The starting design is a 122-residue nanobody modelled against a PilZ domain-containing protein from Halobacillus, where it sits on a patch made largely of loops, with a few strand residues among them.

Target sequence: MRYKRHETLRYKFKDPLPASFKIIKIDDHAVDTTQGHGHIINMSPGGLRLAINLKLPAKQKVQLFVETTILNHSLHFISDVVWTKPVGSTQHYGLIFIDDHHEEIMKILKEYHKKQQSNFLLG

Starting nanobody: QVQLQESGGGLVQAGGSLRLSCAASGNIDSFYIMGWYRQAPGKEREFVASILGDVITIYADSVKGRFTISRDNAKNTVYLQMNSLKPEDTAVYYCAVSDYLDPLSPGAQTYWGQGTQVTVSS

Co-folded model of the target and the binder:
């Protein structure tokens, strides 16, 4: 009997998470930029949706380094931008992680969900 | 249809400072990337610095720590503060606006200023 990871969890945050980012690659060229800021709308073990007030170059391949904190755990992601969508006055970006964070993210998101349920009952 | 007006170039001794300005006019709303390039005699035009909005900046390695790009979105003006100038910084400096960020290959939809001469004497 084999156990398979059957499900990809995508967690939508009730209060979008603060995040910071840098552009680290454009097309095939490494770059070193200053830091931008935004919010994570949802996250899965393989990617996230980032909301920012900045238009990234739409005709180019863009790679982002993204940082956030969940339950006092610092998380860092190297990600490719795979889609963009205007939402009101902001831009939402779909990111796919290049490095493997699956188990770490699964554990943290499950713990976060449990804490949200506990805080709801207390609040 | 975008027009760019550079100013602030001149002659300065090595170790000195200059501040370049570039005012953009016309329909600039879709050109949210502003930057500076330079061209020395007999060389190809090279990237110096860019700014996305007024937040994300990128610099060529040869100018990091010495040059600072900034932008006043209300005036559609980009600035280049050049400190610790060296003779190798001598070039014509060009302002650029674009929706394309490529330090090695400016996009086809880039608008260019006419350039301002910077000369650094030893």
């Amino acid at each position: 009997m084999r156990y398979k990871r059957h499900e990809t969890l995508r967690y939508k945050f009730k209060d979008p998470l603060p995040a910071s980012f840098k552009i680290i690659k454009i097309d095939d060229h490494a770059v070193d930029t200053t830091q931008g800021h935004g919010h994570i709308i949802n996250m899965s073990p393989g990617g996230l949706r980032l909301a920012i007030n900045l238009k990234l170059p739409a005709k180019q391949k863009v790679q982002l380094f993204v940082e956030t904190t969940i339950l006092n755990h610092s998380l860092h992601f190297i990600s490719d931008v795979v889609w963009t969508k205007p939402v009101g006055s902001t831009q939402h970006y779909g990111l796919i992680f290049i490095d493997d964070h699956h188990e770490e993210i699964m554990k943290i998101l499950k713990e976060y969900h449990k804490k949200q349920q506990s805080n709801f009952l207390l609040g | 249809q975008v027009q760019l007006q550079e100013s602030g170039g001149g002659l300065v001794q090595a170790g000195g400072s200059l501040r370049l300005s570039c005012a953009a006019s016309g329909n600039i709303d879709s050109f949210y990337i502003m930057g500076w390039y330079r061209q020395a005699p007999g060389k190809e035009r090279e990237f110096v610095a860019s700014i996305l909005g007024d937040v994300i900046t990128i610099y060529a390695d040869s100018v990091k720590g010495r040059f600072t790009i900034s932008r006043d979105n209300a005036k559609n003006t980009v600035y280049l503060q050049m400190n610790s100038l060296k003779p190798e910084d001598t070039a014509v400096y060009y302002c650029a606006v674009s929706d394309y960020l490529d330090p090695l290959s400016p996009g086809a939809q880039t608008y260019w200023g006419q350039g301002t001469q910077v000369t650094v004497s030893s």

Residues are numbered sequentially along each chain, not by an antibody scheme. In CDR2, I56 nestles among target F21, T33, Q35 and L54, L52 also touches that leucine, and T57 pairs backbone to backbone with target T34. CDR1 lays Y32 against target K55. In CDR3, Y100 rests on target Q60 and L101 on target I26 and P57, while framework K64 forms a salt bridge with target D32. All structures and binding effects here are computed rather than measured, and may be mistaken.

The first variant, L101T in CDR3, ranks far worse than the starting design. The leucine lies against target I26 and P57 and hydrogen-bonds through its backbone to target Q60, whereas the threonine variant cannot be placed reliably. A shorter, more polar side chain probably fails to cover this nonpolar patch.

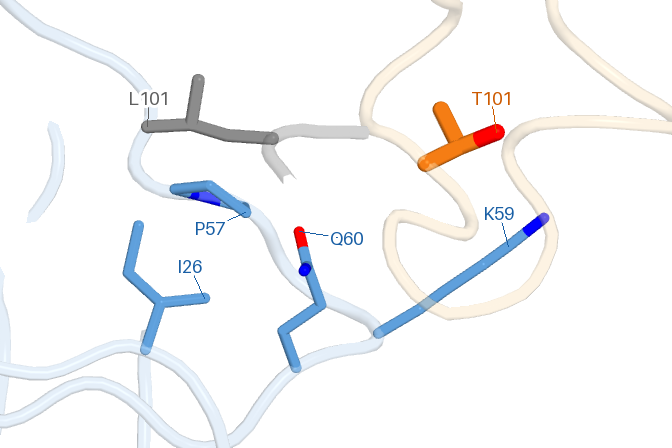
L101T is laid onto the earlier design's pose near target I26, P57, K59 and Q60, with the old side chain gray, the new one orange and target residues blue. The close-ups each come from a single predicted structure, whose polar contacts are dashed; only those that persist from model to model count as bonds in the text.

T57S, in CDR2, is predicted to improve binding. Serine gives up the side-chain hydrogen bond to target T34 but keeps the backbone ones. Nearby, binder V55 trades its bond to target T34 for contact with target L54, binder I56 reaches target I23, and binder I58 leaves target V31. The smaller residue may let CDR2 settle closer to the hydrophobic surface. This variant becomes the parent, the design on which further substitutions are made.

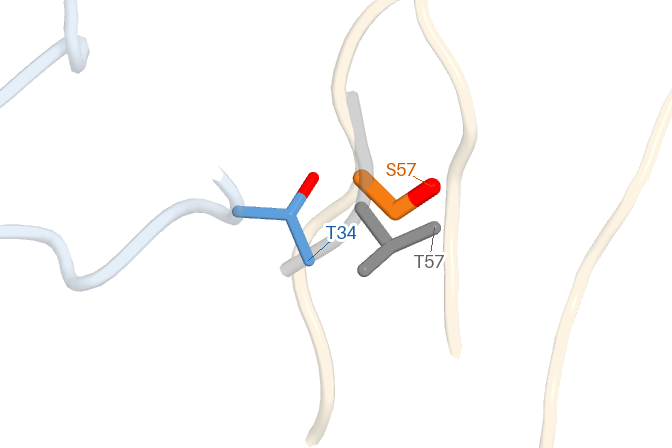
T57S is shown beside target T34.

Shortening another CDR2 residue with L52V has a strongly negative predicted effect. Valine still touches target L54, but binder Y32 loses its hydrogen bond to the backbone of target L56. These modest changes do not readily explain so large a drop. The leucine stays.

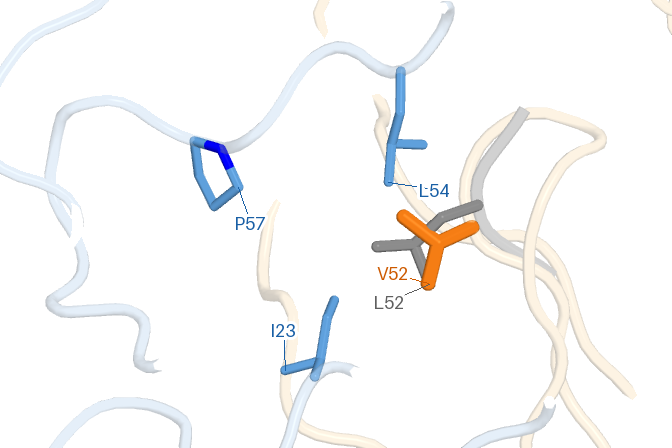
L52V is shown with target I23, L54 and P57.

S57N ranks worse than the parent. The backbone bonds to target T34 survive, binder V55 regains its own bond to that residue, and binder D99 gains a salt bridge with target K59. However, V55 loses target L54 and binder I56 loses target I23, which suggests that the added polar contacts do not repay the lost hydrophobic ones.

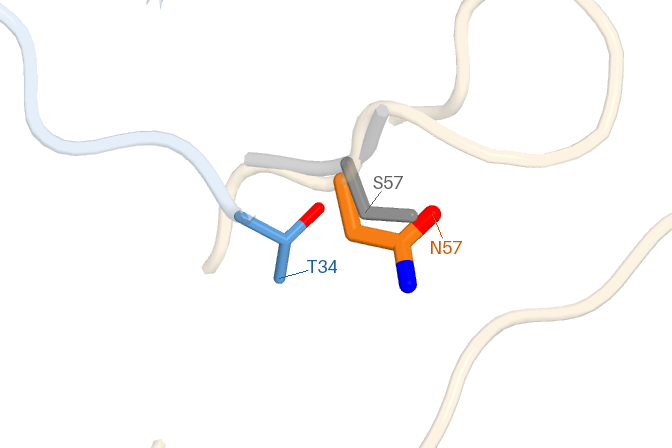
S57N is shown next to target T34.

The pair F31I/Y100S ranks better and is carried forward. Position 31, in CDR1, has no persistent target contact with either side chain. In CDR3, a tyrosine leaning on target Q60 becomes a serine hydrogen-bonded to it, a natural match for a polar amide. Binder D102 also gains a hydrogen bond to target H29, while Y32 loses its bond to the backbone of target L56. Neither substitution is tested alone, so the credit cannot be divided.

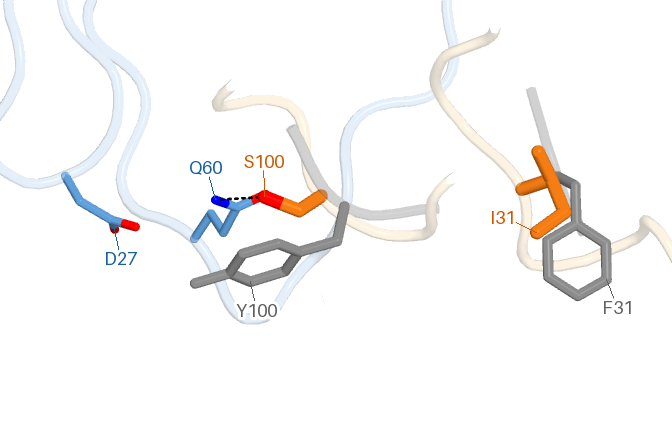
F31I/Y100S is shown with target D27 and Q60.

S100D/L101R is predicted to impair binding severely. In the parent, these CDR3 residues hydrogen-bond to target Q60 and cover target I26 and P57; with both charged, no dependable binding geometry emerges. Arginine on a nonpolar patch is a plausible cause, though the aspartate may contribute.

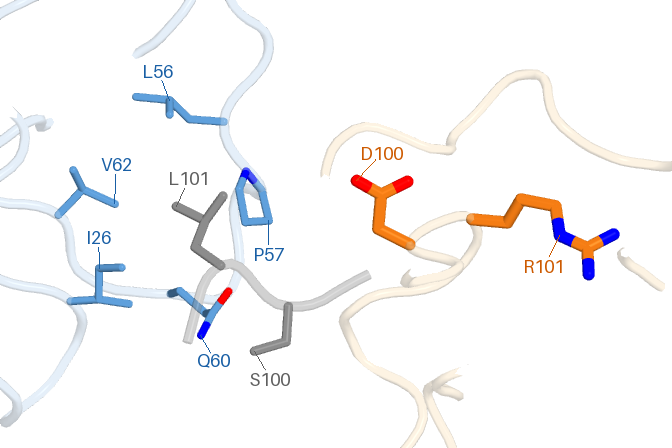
S100D/L101R is laid onto the earlier design's pose near target I26, L56, P57, Q60 and V62.

In CDR2, V55E/S57T ranks far below the parent. The valine's contacts with target F21 and L54 disappear, and glutamate instead touches target G36 and hydrogen-bonds to target T34 and the H37 backbone. Threonine restores its side-chain bond to target T34, while binder I56 loses target I23. Extra hydrogen bonds again seem a poor trade for hydrophobic contact.

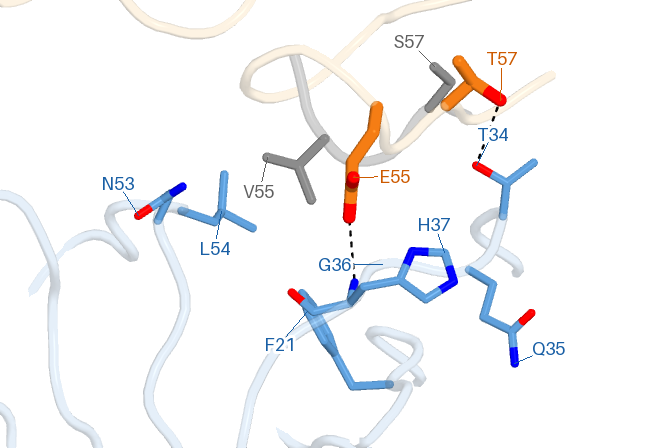
V55E/S57T is shown with target residues including F21, T34, G36, H37 and L54.

For Y32W/I56L, the predicted effect is negative. Tryptophan in CDR1 covers target K55, L56 and P57, just as tyrosine does. Leucine in CDR2 keeps target F21, I23 and L54 and exchanges target T33 for Q35. Such similar contacts leave the loss unexplained, and either substitution could be responsible.

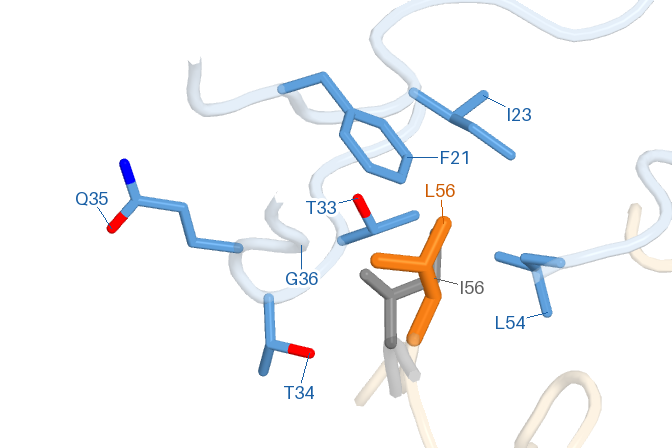
I56L is shown among target residues including F21, I23, T33, Q35 and L54.

Y32F also ranks worse. Without its hydroxyl, the ring keeps target K55 but no longer reaches target L56 or P57, and a new contact between binder I58 and target V31 does not compensate. The hydroxyl may help seat the ring, even though it makes no steady hydrogen bond to the target in this parent.

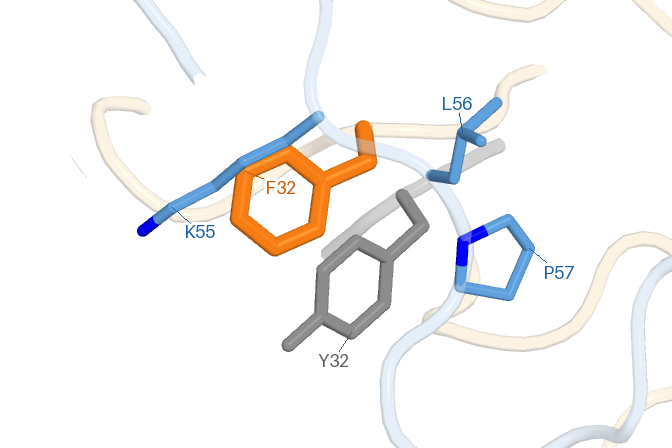
Y32F is shown against target K55, L56 and P57.

Adding a methyl group in CDR3 with S100T is predicted to impair binding. Threonine still touches target Q60 but lacks serine's hydrogen bond to it, perhaps because branching turns the hydroxyl away. Serine is retained.

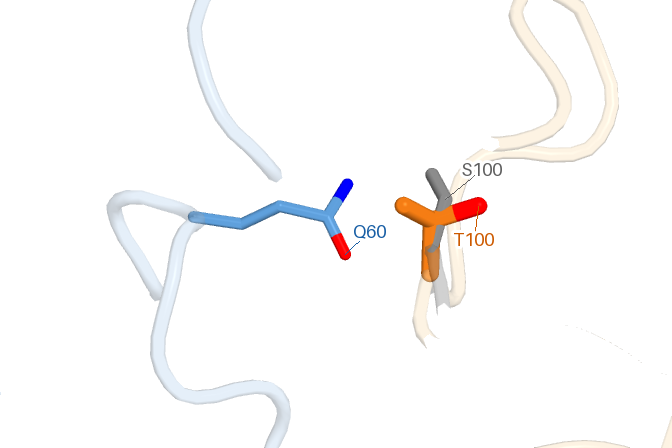
S100T is shown beside target Q60.

I33T, in CDR1, has a positive predicted effect and becomes the parent. Neither side chain is in steady contact with the target, and binder L52 loses its contact with target L54. The contacts do not account for the gain; an indirect effect on loop shape is possible.

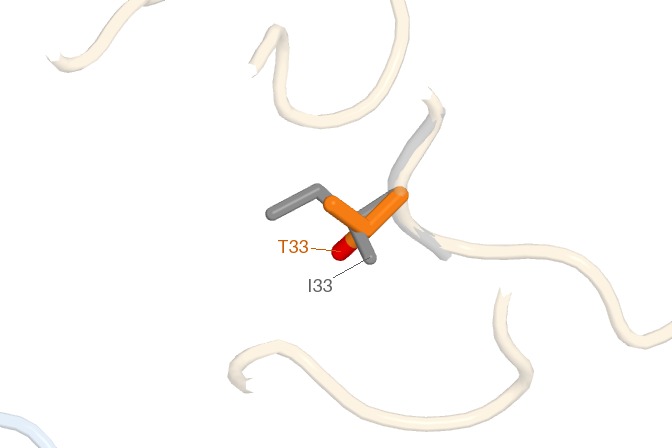
I33T is shown with no target residue close enough to be drawn.

The CDR2 substitution I58H ranks far worse than this parent. Isoleucine rests against target T33, while the histidine variant has no trustworthy placement on the target. A rigid, more polar ring may fit poorly right beside the backbone pairing with target T34.

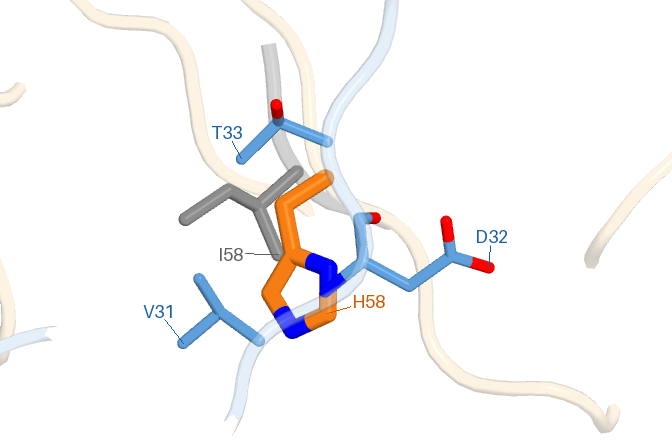
I58H is shown near target V31, D32 and T33.

I56V leaves predicted binding essentially unchanged. The shorter side chain holds on to target F21, T33 and T34 but lets go of target I23 and L54. Those contacts are apparently dispensable here, a reason not to explain earlier outcomes by target I23 alone. The parent keeps its isoleucine.

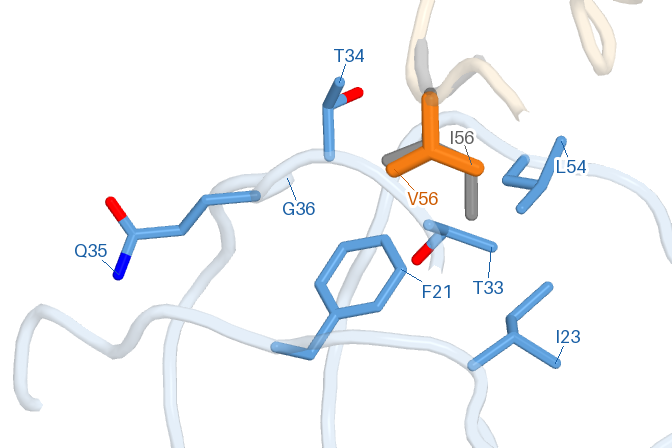
I56V is shown among target residues including F21, I23, T33, T34 and L54.

With Y32F/S57Y, the predicted effect is strongly negative. The parent uses these positions to cover target K55 through P57 and to pair with target T34, and the variant yields no reliable complex. Y32F alone ranks worse on an earlier parent, and a bulky ring at binder position 57 may add crowding, but their shares are unknown.

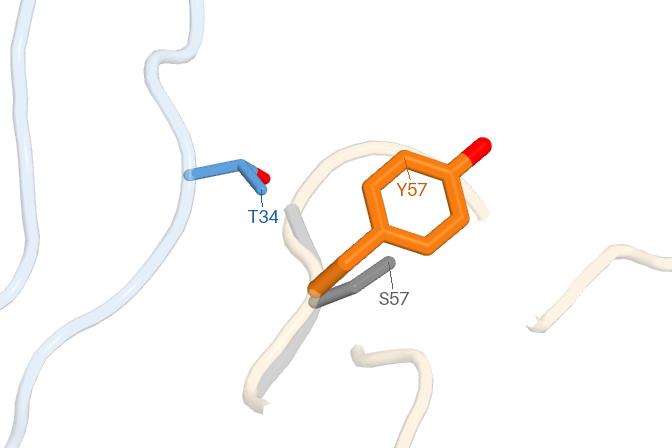
S57Y is shown next to target T34.

L101Y is predicted to impair binding greatly. Tyrosine keeps target I26, L56 and P57 and the backbone bond to target Q60, though it no longer rests against that glutamine. It adds contact with target L54 and a hydrogen bond to the target K55 backbone. Meanwhile, binder Y32 loses target K55 and L56, and binder I56 loses target T34. The larger ring appears to gain its contacts at its neighbours' expense.

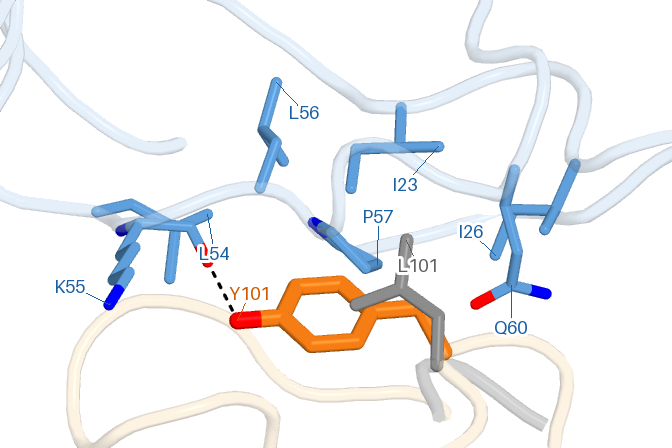
L101Y is shown with target residues including I26, L54, K55, L56, P57 and Q60.

S57N, now on the parent that also carries F31I/I33T/Y100S, ranks far worse. The backbone bonds to target T34 persist, and binder Y32 loses target L56, which hardly explains the size of the drop. Serine outranks asparagine in both backgrounds and is kept.

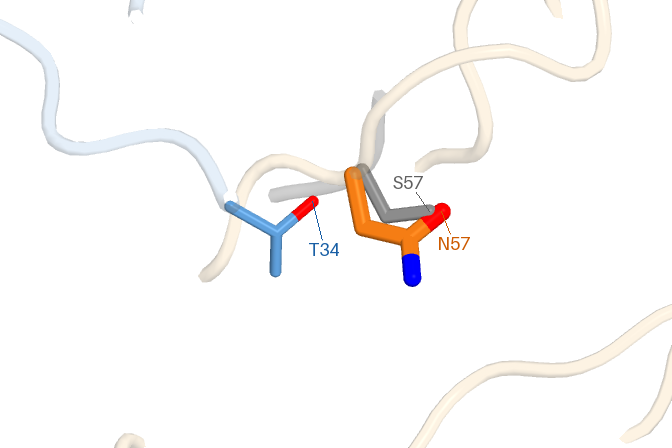
S57N is shown with target T34.

The best design overall is F31I/I33T/T57S/Y100S, which ranks far better than the start and has a confidently predicted interface.

Final nanobody: QVQLQESGGGLVQAGGSLRLSCAASGNIDSIYTMGWYRQAPGKEREFVASILGDVISIYADSVKGRFTISRDNAKNTVYLQMNSLKPEDTAVYYCAVSDSLDPLSPGAQTYWGQGTQVTVSS

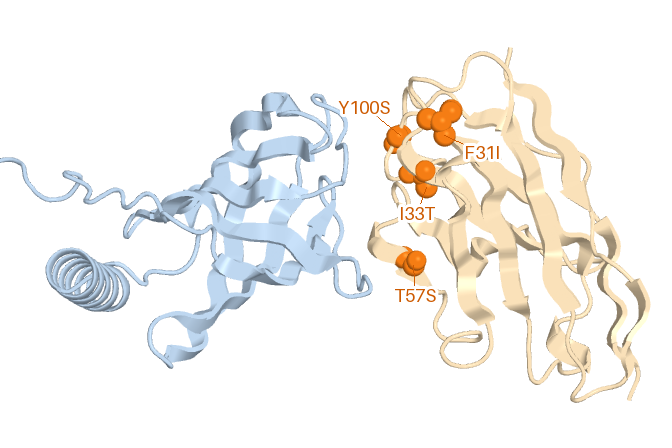
The whole final complex is shown with the target pale blue, the binder pale orange and the side chains that differ from the start as orange spheres.

On this target, the predictions favor aliphatic side chains on two neighbouring hydrophobic patches. Binder V55 and I56 cover the patch around target F21 and L54, with valine also tolerated at 56, and I58 lies alongside on target T33. Binder L101 covers target I26, L56 and P57, where leucine ranks far above both threonine and tyrosine. Tyrosine is preferred at binder position 32, over target K55 through P57, and leucine is worth keeping at 52 despite its lack of a steady contact in the final model.

The polar positions favor small residues: serine at binder 57 for backbone pairing with target T34, and serine at 100 for a hydrogen bond to target Q60. Binder T33 is favored without steady target contact, and I31 is supported only together with S100. Binder Y59, K64 and D102 meet target T34, D32 and H29 respectively, but remain untested. The predictions argue against anything larger than serine at binder 57, histidine at 58 and, on the evidence of paired substitutions only, charges at 55, 100 and 101. They also disfavor new hydrogen bonds that come at the cost of the existing hydrophobic fit.